# A nanobody against a Shewanella tetratricopeptide repeat protein

A helical surface that mixes exposed hydrocarbon with acidic and basic side chains poses a double problem: a binder has to cover the greasy parts without burying charges that lack a partner. The target here, a tetratricopeptide repeat protein from Shewanella (possibly just one domain of it), presented such a surface to a nanobody.

Target sequence: KAAITLLEKQRLLKPTSQVININLANTYIENNQASKAIPILEDMIFLDRQNQLPLLLLSDAYRKSGNKAMEHYVKAESMALAADYDGAIDQLNFAYRLSESDPLQLARIEARIRQFKQSKRAIEQL

Starting nanobody: QVQLVESGGGSVQPGGSLRLSCVVSGYTVSSLDTGWFRQVPGKGLEWVSGIEKVFRRTYYADSVKGRFTISQDNAKNTVYLQMNSLKPEDTAMYYCAAPPSDLPPDYKYHYWGKGTQVTVSS

Predicted complex (target, then binder):
């Protein structure tokens, strides 16, 4: 808790510091406050969509906060950065089944599955 | 308490344009998946367009792709739907919505606005 207070103060001074933001997010997750880590990690991903570390932490944060659909969706994006498109598609199918009442989420999962299949074909042609 | 308020609807001739606005209060719009739905009397809700919170990707129903553009202004906490090349079949009540969240109990449920009417006719 004292570490959280210090890190929160440091983040106010340097709001885009990856070191501070990752440490704060990790500490929130470890302190059963995973829901507070989510917006920090999402901001980091928005600024750099190729950064795998905040994606891994975001998946864990969603898992610990009870959002299983988003856990799998974000895990799929992390796997795709590593070119594991089969694994990514498996995760998206799991997220799809968990998103039955969320038409926006269903639409984006379907679009991403198509894109990952296209990416897999492109790599197979190299 | 999250509220979504649509505006910008009206009557327009075929081929015309309208821009719908959805002002969000009680929550930061960039932290929500948001979307536009529409309802023609006697038919169910049809998903039109959406923008996701994490990757900011935009998605469109086939019937509007190429004609409609969803966007977001974080400073005004507002989601927009720019509707170009409007057709009579676009006539509907348009709703802004945020999907349900599976986050802990202190997060809000799925939210809908009251709608704004778009009428495309000669």
């Amino acid at each position: 808790k004292a570490a959280i207070t210090l890190l929160e103060k440091q983040r106010l001074l340097k709001p885009t510091s990856q070191v501070i933001n990752i440490n704060l997010a990790n500490t929130y997750i470890e302190n059963n406050q995973a829901s507070k880590a989510i917006p920090i990690l999402e901001d980091m991903i928005f600024l750099d969509r190729q950064n795998q570390l905040p994606l891994l932490l975001l998946s864990d944060a969603y898992r610990k906060s009870g959002n299983k659909a988003m856990e799998h969706y974000v895990k799929a994006e992390s796997m795709a950065l590593a070119a594991d498109y089969d694994g990514a598609i498996d995760q998206l199918n799991f997220a799809y089944r968990l998103s039955e009442s969320d038409p926006l989420q269903l639409a984006r999962i379907e679009a991403r599955i198509r894109q990952f299949k296209q990416s897999k074909r492109a790599i197979e042609q190299l | 308490q999250v509220q979504l308020v649509e505006s910008g609807g009206g009557s327009v001739q075929p081929g015309g344009s309208l821009r719908l606005s959805c002002v969000v209060s009680g929550y930061t719009v960039s932290s929500l998946d948001t979307g536009w739905f529409r309802q023609v009397p006697g038919k169910g809700l049809e998903w039109v367009s959406g923008i996701e919170k994490v990757f900011r990707r935009t998605y469109y129903a086939d019937s509007v792709k190429g004609r409609f553009t969803i966007s977001q202004d974080n400073a005004k906490n507002t989601v927009y739907l720019q509707m170009n090349s409007l057709k009579p079949e676009d006539t509907a009540m348009y709703y802004c919505a945020a999907p349900p969240s599976d986050l802990p109990p202190d997060y809000k449920y799925h939210y809908w606005g009251k709608g704004t009417q778009v009428t495309v006719s000669s």

All structures and outcomes below were computed predictions, and none was tested experimentally. Residues are numbered sequentially along each chain, not by an antibody scheme. Every mutation was made in the nanobody, and each design was compared with its parent, the best design up to that point.

## CDR2 on the helical face, and neighbouring CDR3

The first design combined p.Glu52Trp and p.Phe55Tyr and was less likely to bind, by the model. In the parent, CDR2 Glu52 hydrogen-bonded to target Tyr73 and formed a salt bridge with target Arg108, while Phe55 lay against target Ile45, Leu55, Tyr73 and Glu77. The variant could not be placed reliably. Losing the charge pair or adding a hydroxyl to a largely hydrophobic patch could each have been responsible.

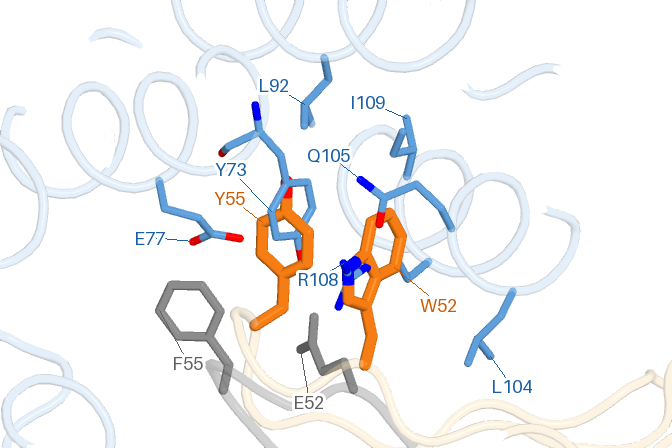
Mutations p.Glu52Trp and p.Phe55Tyr are overlaid on the parent's pose near target Tyr73, Glu77 and Arg108, with old side chains gray, new ones orange and target residues blue. The close-ups each come from a single predicted structure, whose polar contacts are dashed; the description keeps to bonds found in a majority of the models.

With p.Tyr107His in CDR3, predicted affinity stayed about level. Tyr107 had made no persistent contact, so there may have been little to lose, though the variant's pose was uncertain. The parent was kept.

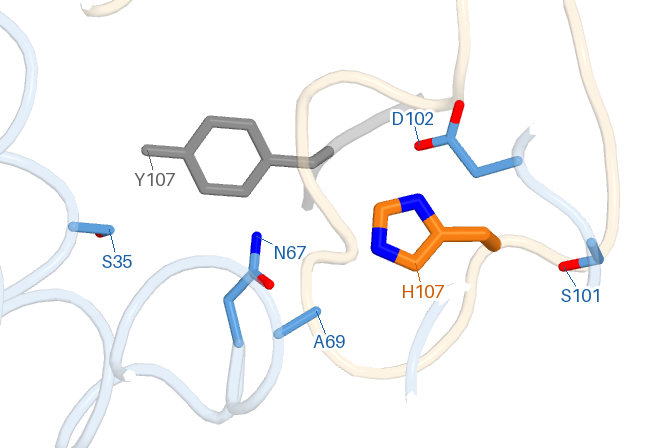
Mutation p.Tyr107His is overlaid on the parent's pose near target Ser35, Asn67 and Asp102.

The p.Lys53Ile design was inferior by the score and had no dependable pose. CDR2 Lys53 had formed a salt bridge with target Glu42 and a hydrogen bond with target Tyr62. Isoleucine can do neither, which probably explained the drop.

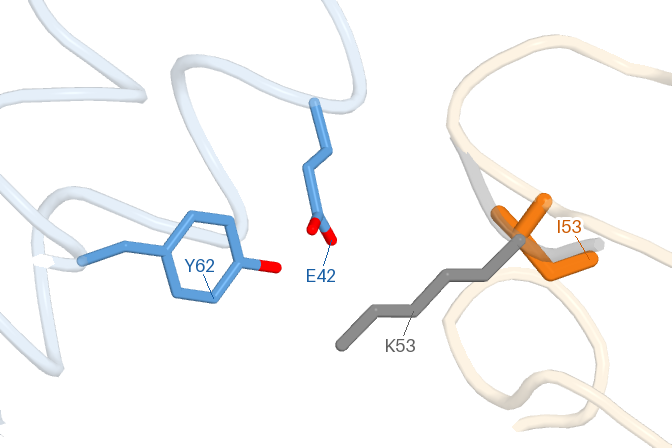
Mutation p.Lys53Ile is overlaid on the parent's pose beside target Glu42 and Tyr62.

After p.Ser101Pro in CDR3, predicted affinity rose, and this design became the parent. Neither residue touched the target consistently, so contacts did not explain the gain. Proline restricts the backbone and may have steadied the loop.

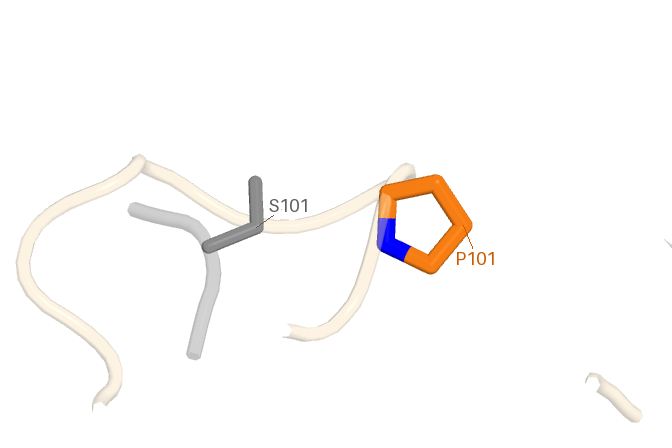
Mutation p.Ser101Pro is shown on the new pose, with no target residue near enough to draw.

The p.Phe55His design was far less likely to bind, by the model, and its placement was unresolved. Histidine kept a ring but made it smaller and more polar, presumably a poor match for the hydrocarbon of target Ile45 and Leu55.

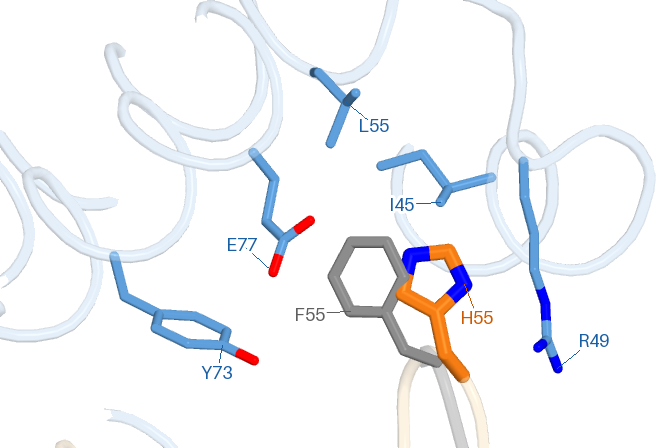
Mutation p.Phe55His is overlaid on the parent's pose among target Ile45, Leu55, Tyr73 and Glu77.

## The target's Asn67 loop and charged helices

Introducing p.Pro105Asp in CDR3 left the score essentially unchanged. Aspartate rested against target Asn67 just as proline had, and the mutation was not carried forward.

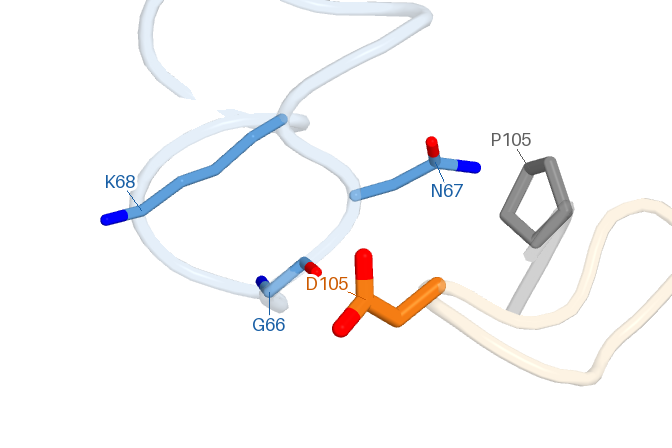
Mutation p.Pro105Asp is shown on the new pose beside target Gly66, Asn67 and Lys68.

Together, p.Asp33Lys, p.Phe55Pro and p.Arg56Lys made predicted affinity fall steeply. CDR1 Asp33 had paired with target Arg108, and lysine would face it with a like charge. Proline removed the aromatic ring at 55, and lysine replaced the arginine that lay on target Phe46. No trustworthy pose emerged, and the effects could not be separated.

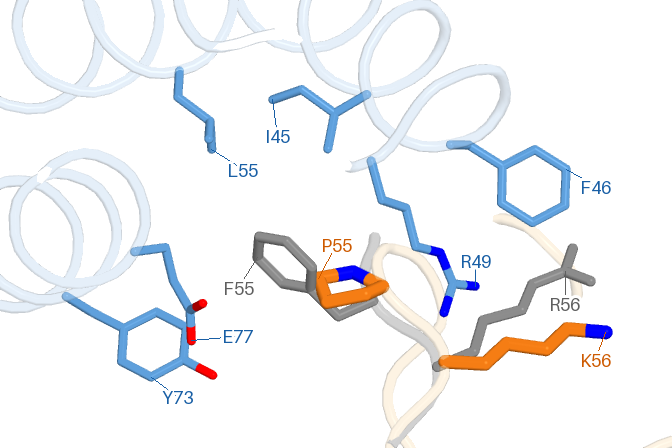
Mutations p.Phe55Pro and p.Arg56Lys are overlaid on the parent's pose near target Ile45, Phe46 and Leu55.

A design carrying only p.Arg57Tyr was far inferior by the score, with an unreliable pose. CDR2 Arg57 had formed a salt bridge with target Glu77 and a hydrogen bond with target Tyr73. That pairing apparently outweighed any repulsion from nearby target Arg112, and neutral tyrosine could not reproduce it.

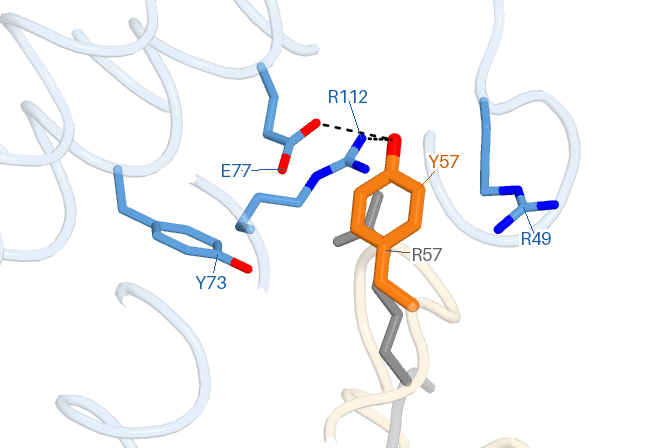
Mutation p.Arg57Tyr is shown with target Tyr73, Glu77 and Arg112.

Combining p.Asp33Arg, p.Arg56Tyr and p.Pro105Gln gave a design much less likely to bind, by the model. The altered positions had touched target Leu104 and Arg108, Phe46, and Asn67, respectively, but the variant's own contacts were uncertain. Charge reversal opposite target Arg108 was again a plausible cause, though not an isolated one.

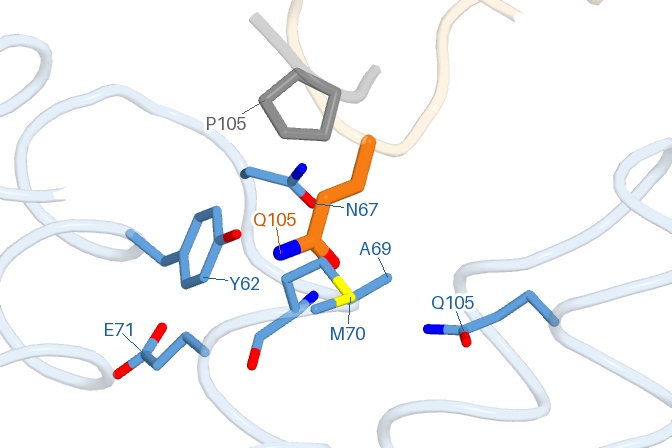
Mutation p.Pro105Gln is overlaid on the parent's pose near target Asn67, Ala69 and Met70.

## CDR3 and the surface around target Leu104

With p.Pro99Ser in CDR3, predicted affinity rose sharply, making this the new parent. Neither residue at 99 held a lasting contact. Elsewhere, Asp33 lost its salt bridge to target Arg108, Glu52 its hydrogen bond to target Tyr73, and Phe55 its contact with target Leu55. These losses did not explain a gain; a freer CDR3 backbone was one possibility.

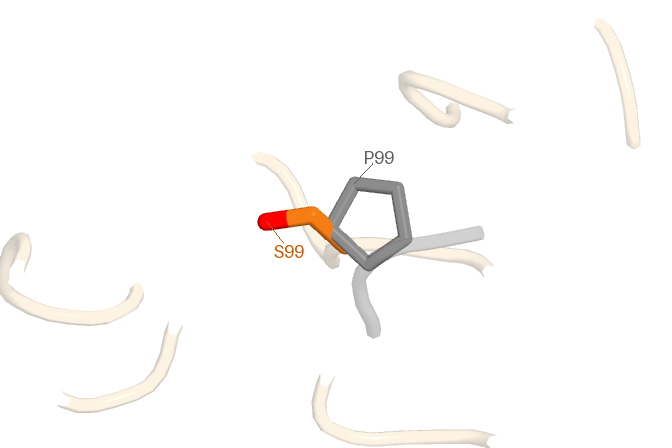
Mutation p.Pro99Ser is shown, with no target residue within drawing distance.

On this parent, p.Pro105Asp was far inferior by the score. Proline had grazed target Gly66 and Asn67, aspartate grazed target Asn67 and Ala69, and Phe55 regained target Leu55. Such small shifts did not account for the drop. Since the mutation had been neutral earlier, its effect seemed to depend on the surrounding loop.

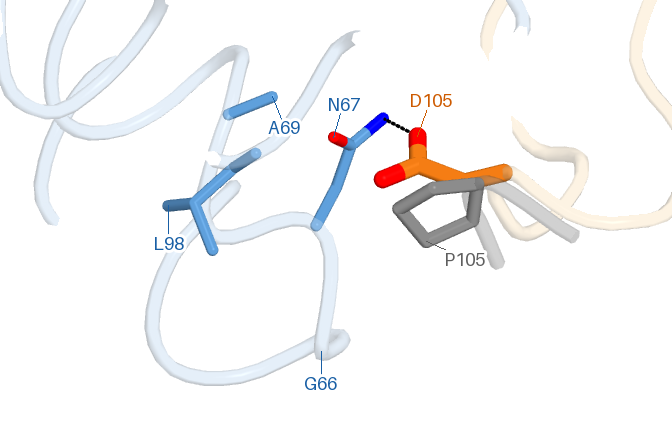
Mutation p.Pro105Asp is shown near target Gly66, Asn67 and Ala69.

The p.Asp33Thr mutation caused a large fall in predicted affinity and left the pose in doubt. In this parent, Asp33 touched target Leu104 without bridging to target Arg108. Its negative charge may still have helped at a distance, or branched threonine may have fitted poorly.

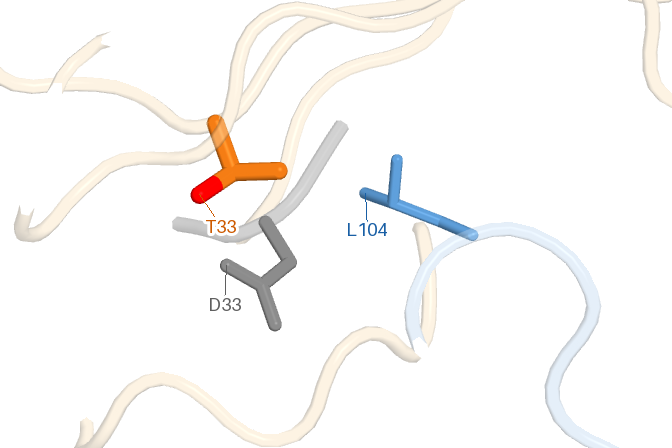
Mutation p.Asp33Thr is shown beside target Leu104.

The design with p.Gly50Val, p.Tyr59Gly and p.Asp102Gln was much less likely to bind, by the model, and could not be positioned with confidence. CDR2 Tyr59 had covered target Leu104, Ala107, Arg108 and Ala111, a surface glycine would leave bare. The nanobody's Gly50 and Asp102 had only brushed target Leu104 and Ser35, respectively. Losing the ring was a likely contributor, but was not tested alone.

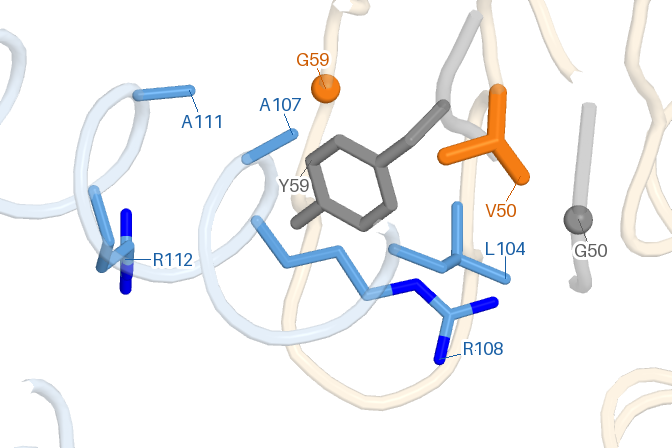
Mutations p.Tyr59Gly and p.Gly50Val are shown against target Leu104, Ala107, Arg108 and Ala111.

Pairing p.Glu52Tyr with p.Arg56Asn sent predicted affinity sharply down, again without a credible pose. Tyrosine removed the acid that paired with target Arg108, and asparagine shortened the side chain lying on target Phe46. Both designs with an aromatic residue at 52 had lost ground, but each carried another mutation.

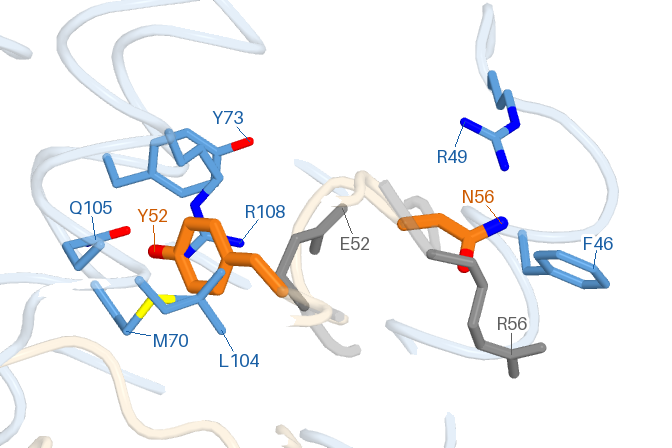
Mutations p.Glu52Tyr and p.Arg56Asn are overlaid on the parent's pose near target Phe46, Tyr73 and Arg108.

## CDR3 and its flanking contacts

A design with p.Tyr107Glu and p.Tyr109Lys in CDR3 was superior by the score and became the parent. Tyr109 had lightly touched target Asp102, Pro103 and Leu104, while neither new residue made a persistent contact. The nanobody shifted: Asp33 traded target Leu104 for the salt bridge to target Arg108, and Glu52 settled against target Tyr73. In the framework, Phe37 reached target Leu104 as Trp47 left target Pro103 and Leu104. The benefit may have come from this repositioning.

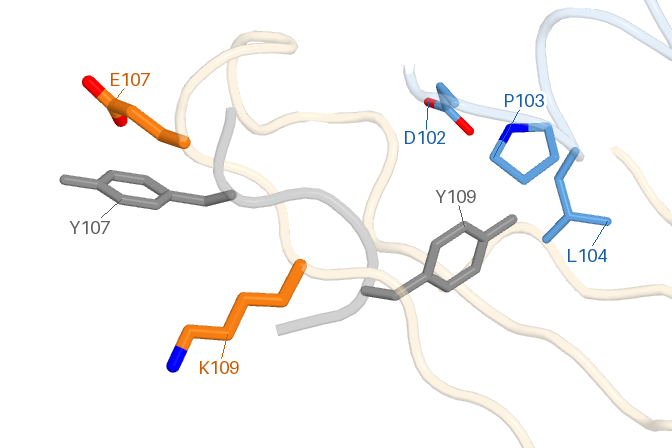
Mutations p.Tyr107Glu and p.Tyr109Lys are shown near target Asp102, Pro103 and Leu104.

Adding p.Ser31Asp, p.Pro105Asp and p.His110Thr raised predicted affinity, and all three were carried forward. Where Pro105 had only skimmed the target, Asp105 lay against target Asn67 and Lys68 and hydrogen-bonded to the backbone of target Gly66, Lys68 and Ala69. Aspartate is well suited to accepting bonds from backbone amides at the start of a helix.

Thr110 rested on target Pro103, replacing the contacts of His110 with target Ser101 and Asp102, while CDR1 position 31 still made no regular contact. Elsewhere, Glu52 recovered its salt bridge to target Arg108 and the nanobody's Lys108 bonded to target Asn67, although contacts with target Met70, Arg112 and Gln115 were lost. No single mutation could be credited.

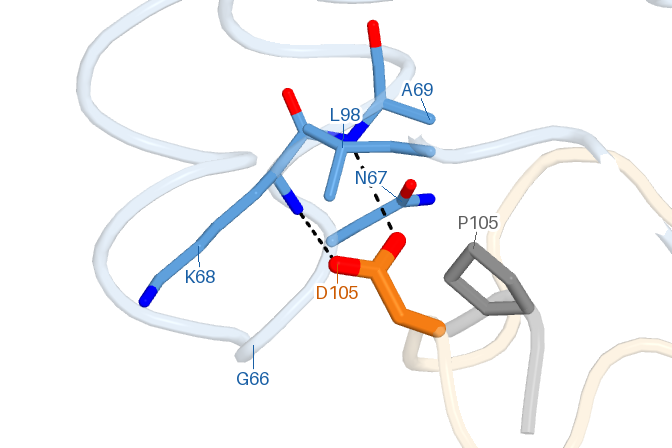
Mutation p.Pro105Asp is shown against target Gly66, Asn67, Lys68 and Ala69.

The p.Arg57Val design was less likely to bind, by the model. Valine gave up the salt bridge to target Glu77 and merely grazed target Arg49. Glu52 also lost its polar bonds to target Tyr73 and Arg108, and Lys53 its packing against target Glu42, suggesting that Arg57 helped seat CDR2 as a whole.

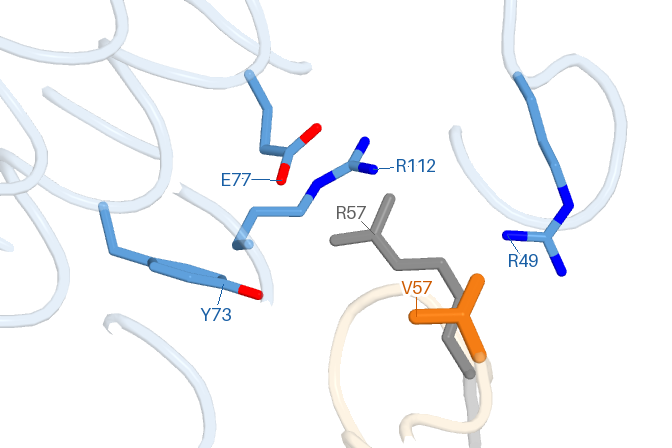
Mutation p.Arg57Val is shown with target Arg49, Glu77 and Arg112.

With p.Thr34Leu in CDR1 and p.Leu103Ser in CDR3, predicted affinity fell. Position 34 still just touched target Leu104, and position 103 kept its backbone hydrogen bond to target Asn67. However, Glu52 lost its hold on target Tyr73 and Arg108, so the effect was probably indirect.

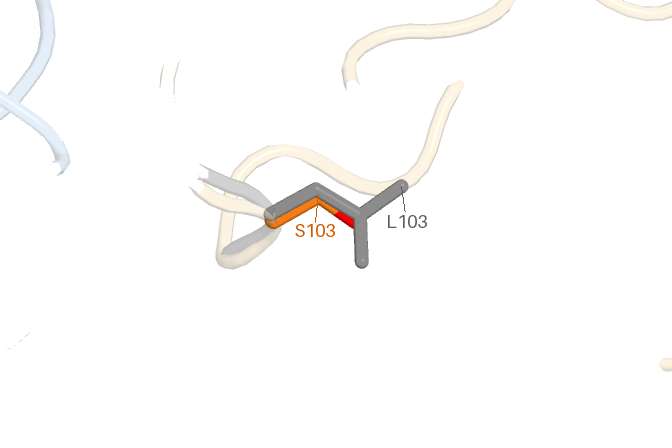
Mutation p.Leu103Ser is shown, with no target residue close enough to appear.

## The resulting interface

The best design carried p.Ser31Asp, p.Pro99Ser, p.Ser101Pro, p.Pro105Asp, p.Tyr107Glu, p.Tyr109Lys and p.His110Thr. It was far superior to the start by the score, and its interface was predicted with confidence.

Final nanobody: QVQLVESGGGSVQPGGSLRLSCVVSGYTVSDLDTGWFRQVPGKGLEWVSGIEKVFRRTYYADSVKGRFTISQDNAKNTVYLQMNSLKPEDTAMYYCAASPPDLPDDEKKTYWGKGTQVTVSS

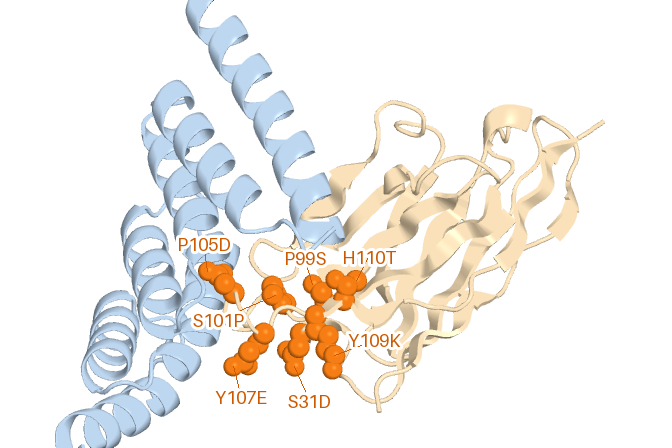
The whole final complex is shown with the target pale blue, the nanobody pale orange and side chains that differ from the start as orange spheres.

The predictions favored matched charges around a hydrophobic centre: nanobody Asp33 and Glu52 facing target Arg108, Lys53 facing target Glu42, and Arg57 facing target Glu77. Phe55 supplied a nonpolar ring for target Ile45 and Leu55. On weaker evidence from combined mutations, Tyr59 suited the target helix around Arg108 and Ala111, and Arg56 suited target Phe46 and Asp43. Framework Phe37, Trp47 and Trp112 covered the patch formed by target Pro103, Leu104 and Ala107.

The model favored leaving CDR2 intact and adjusting CDR3, including positions without direct contacts, such as Ser99. The target's Gly66 to Ala69 stretch offered hydrogen bonds, but Asp105 made them in only one of the backgrounds tried. The changes to avoid, by these predictions, were removing or reversing the paired charges, putting a more polar ring at 55, and assuming that a CDR3 mutation would behave alike in every parent.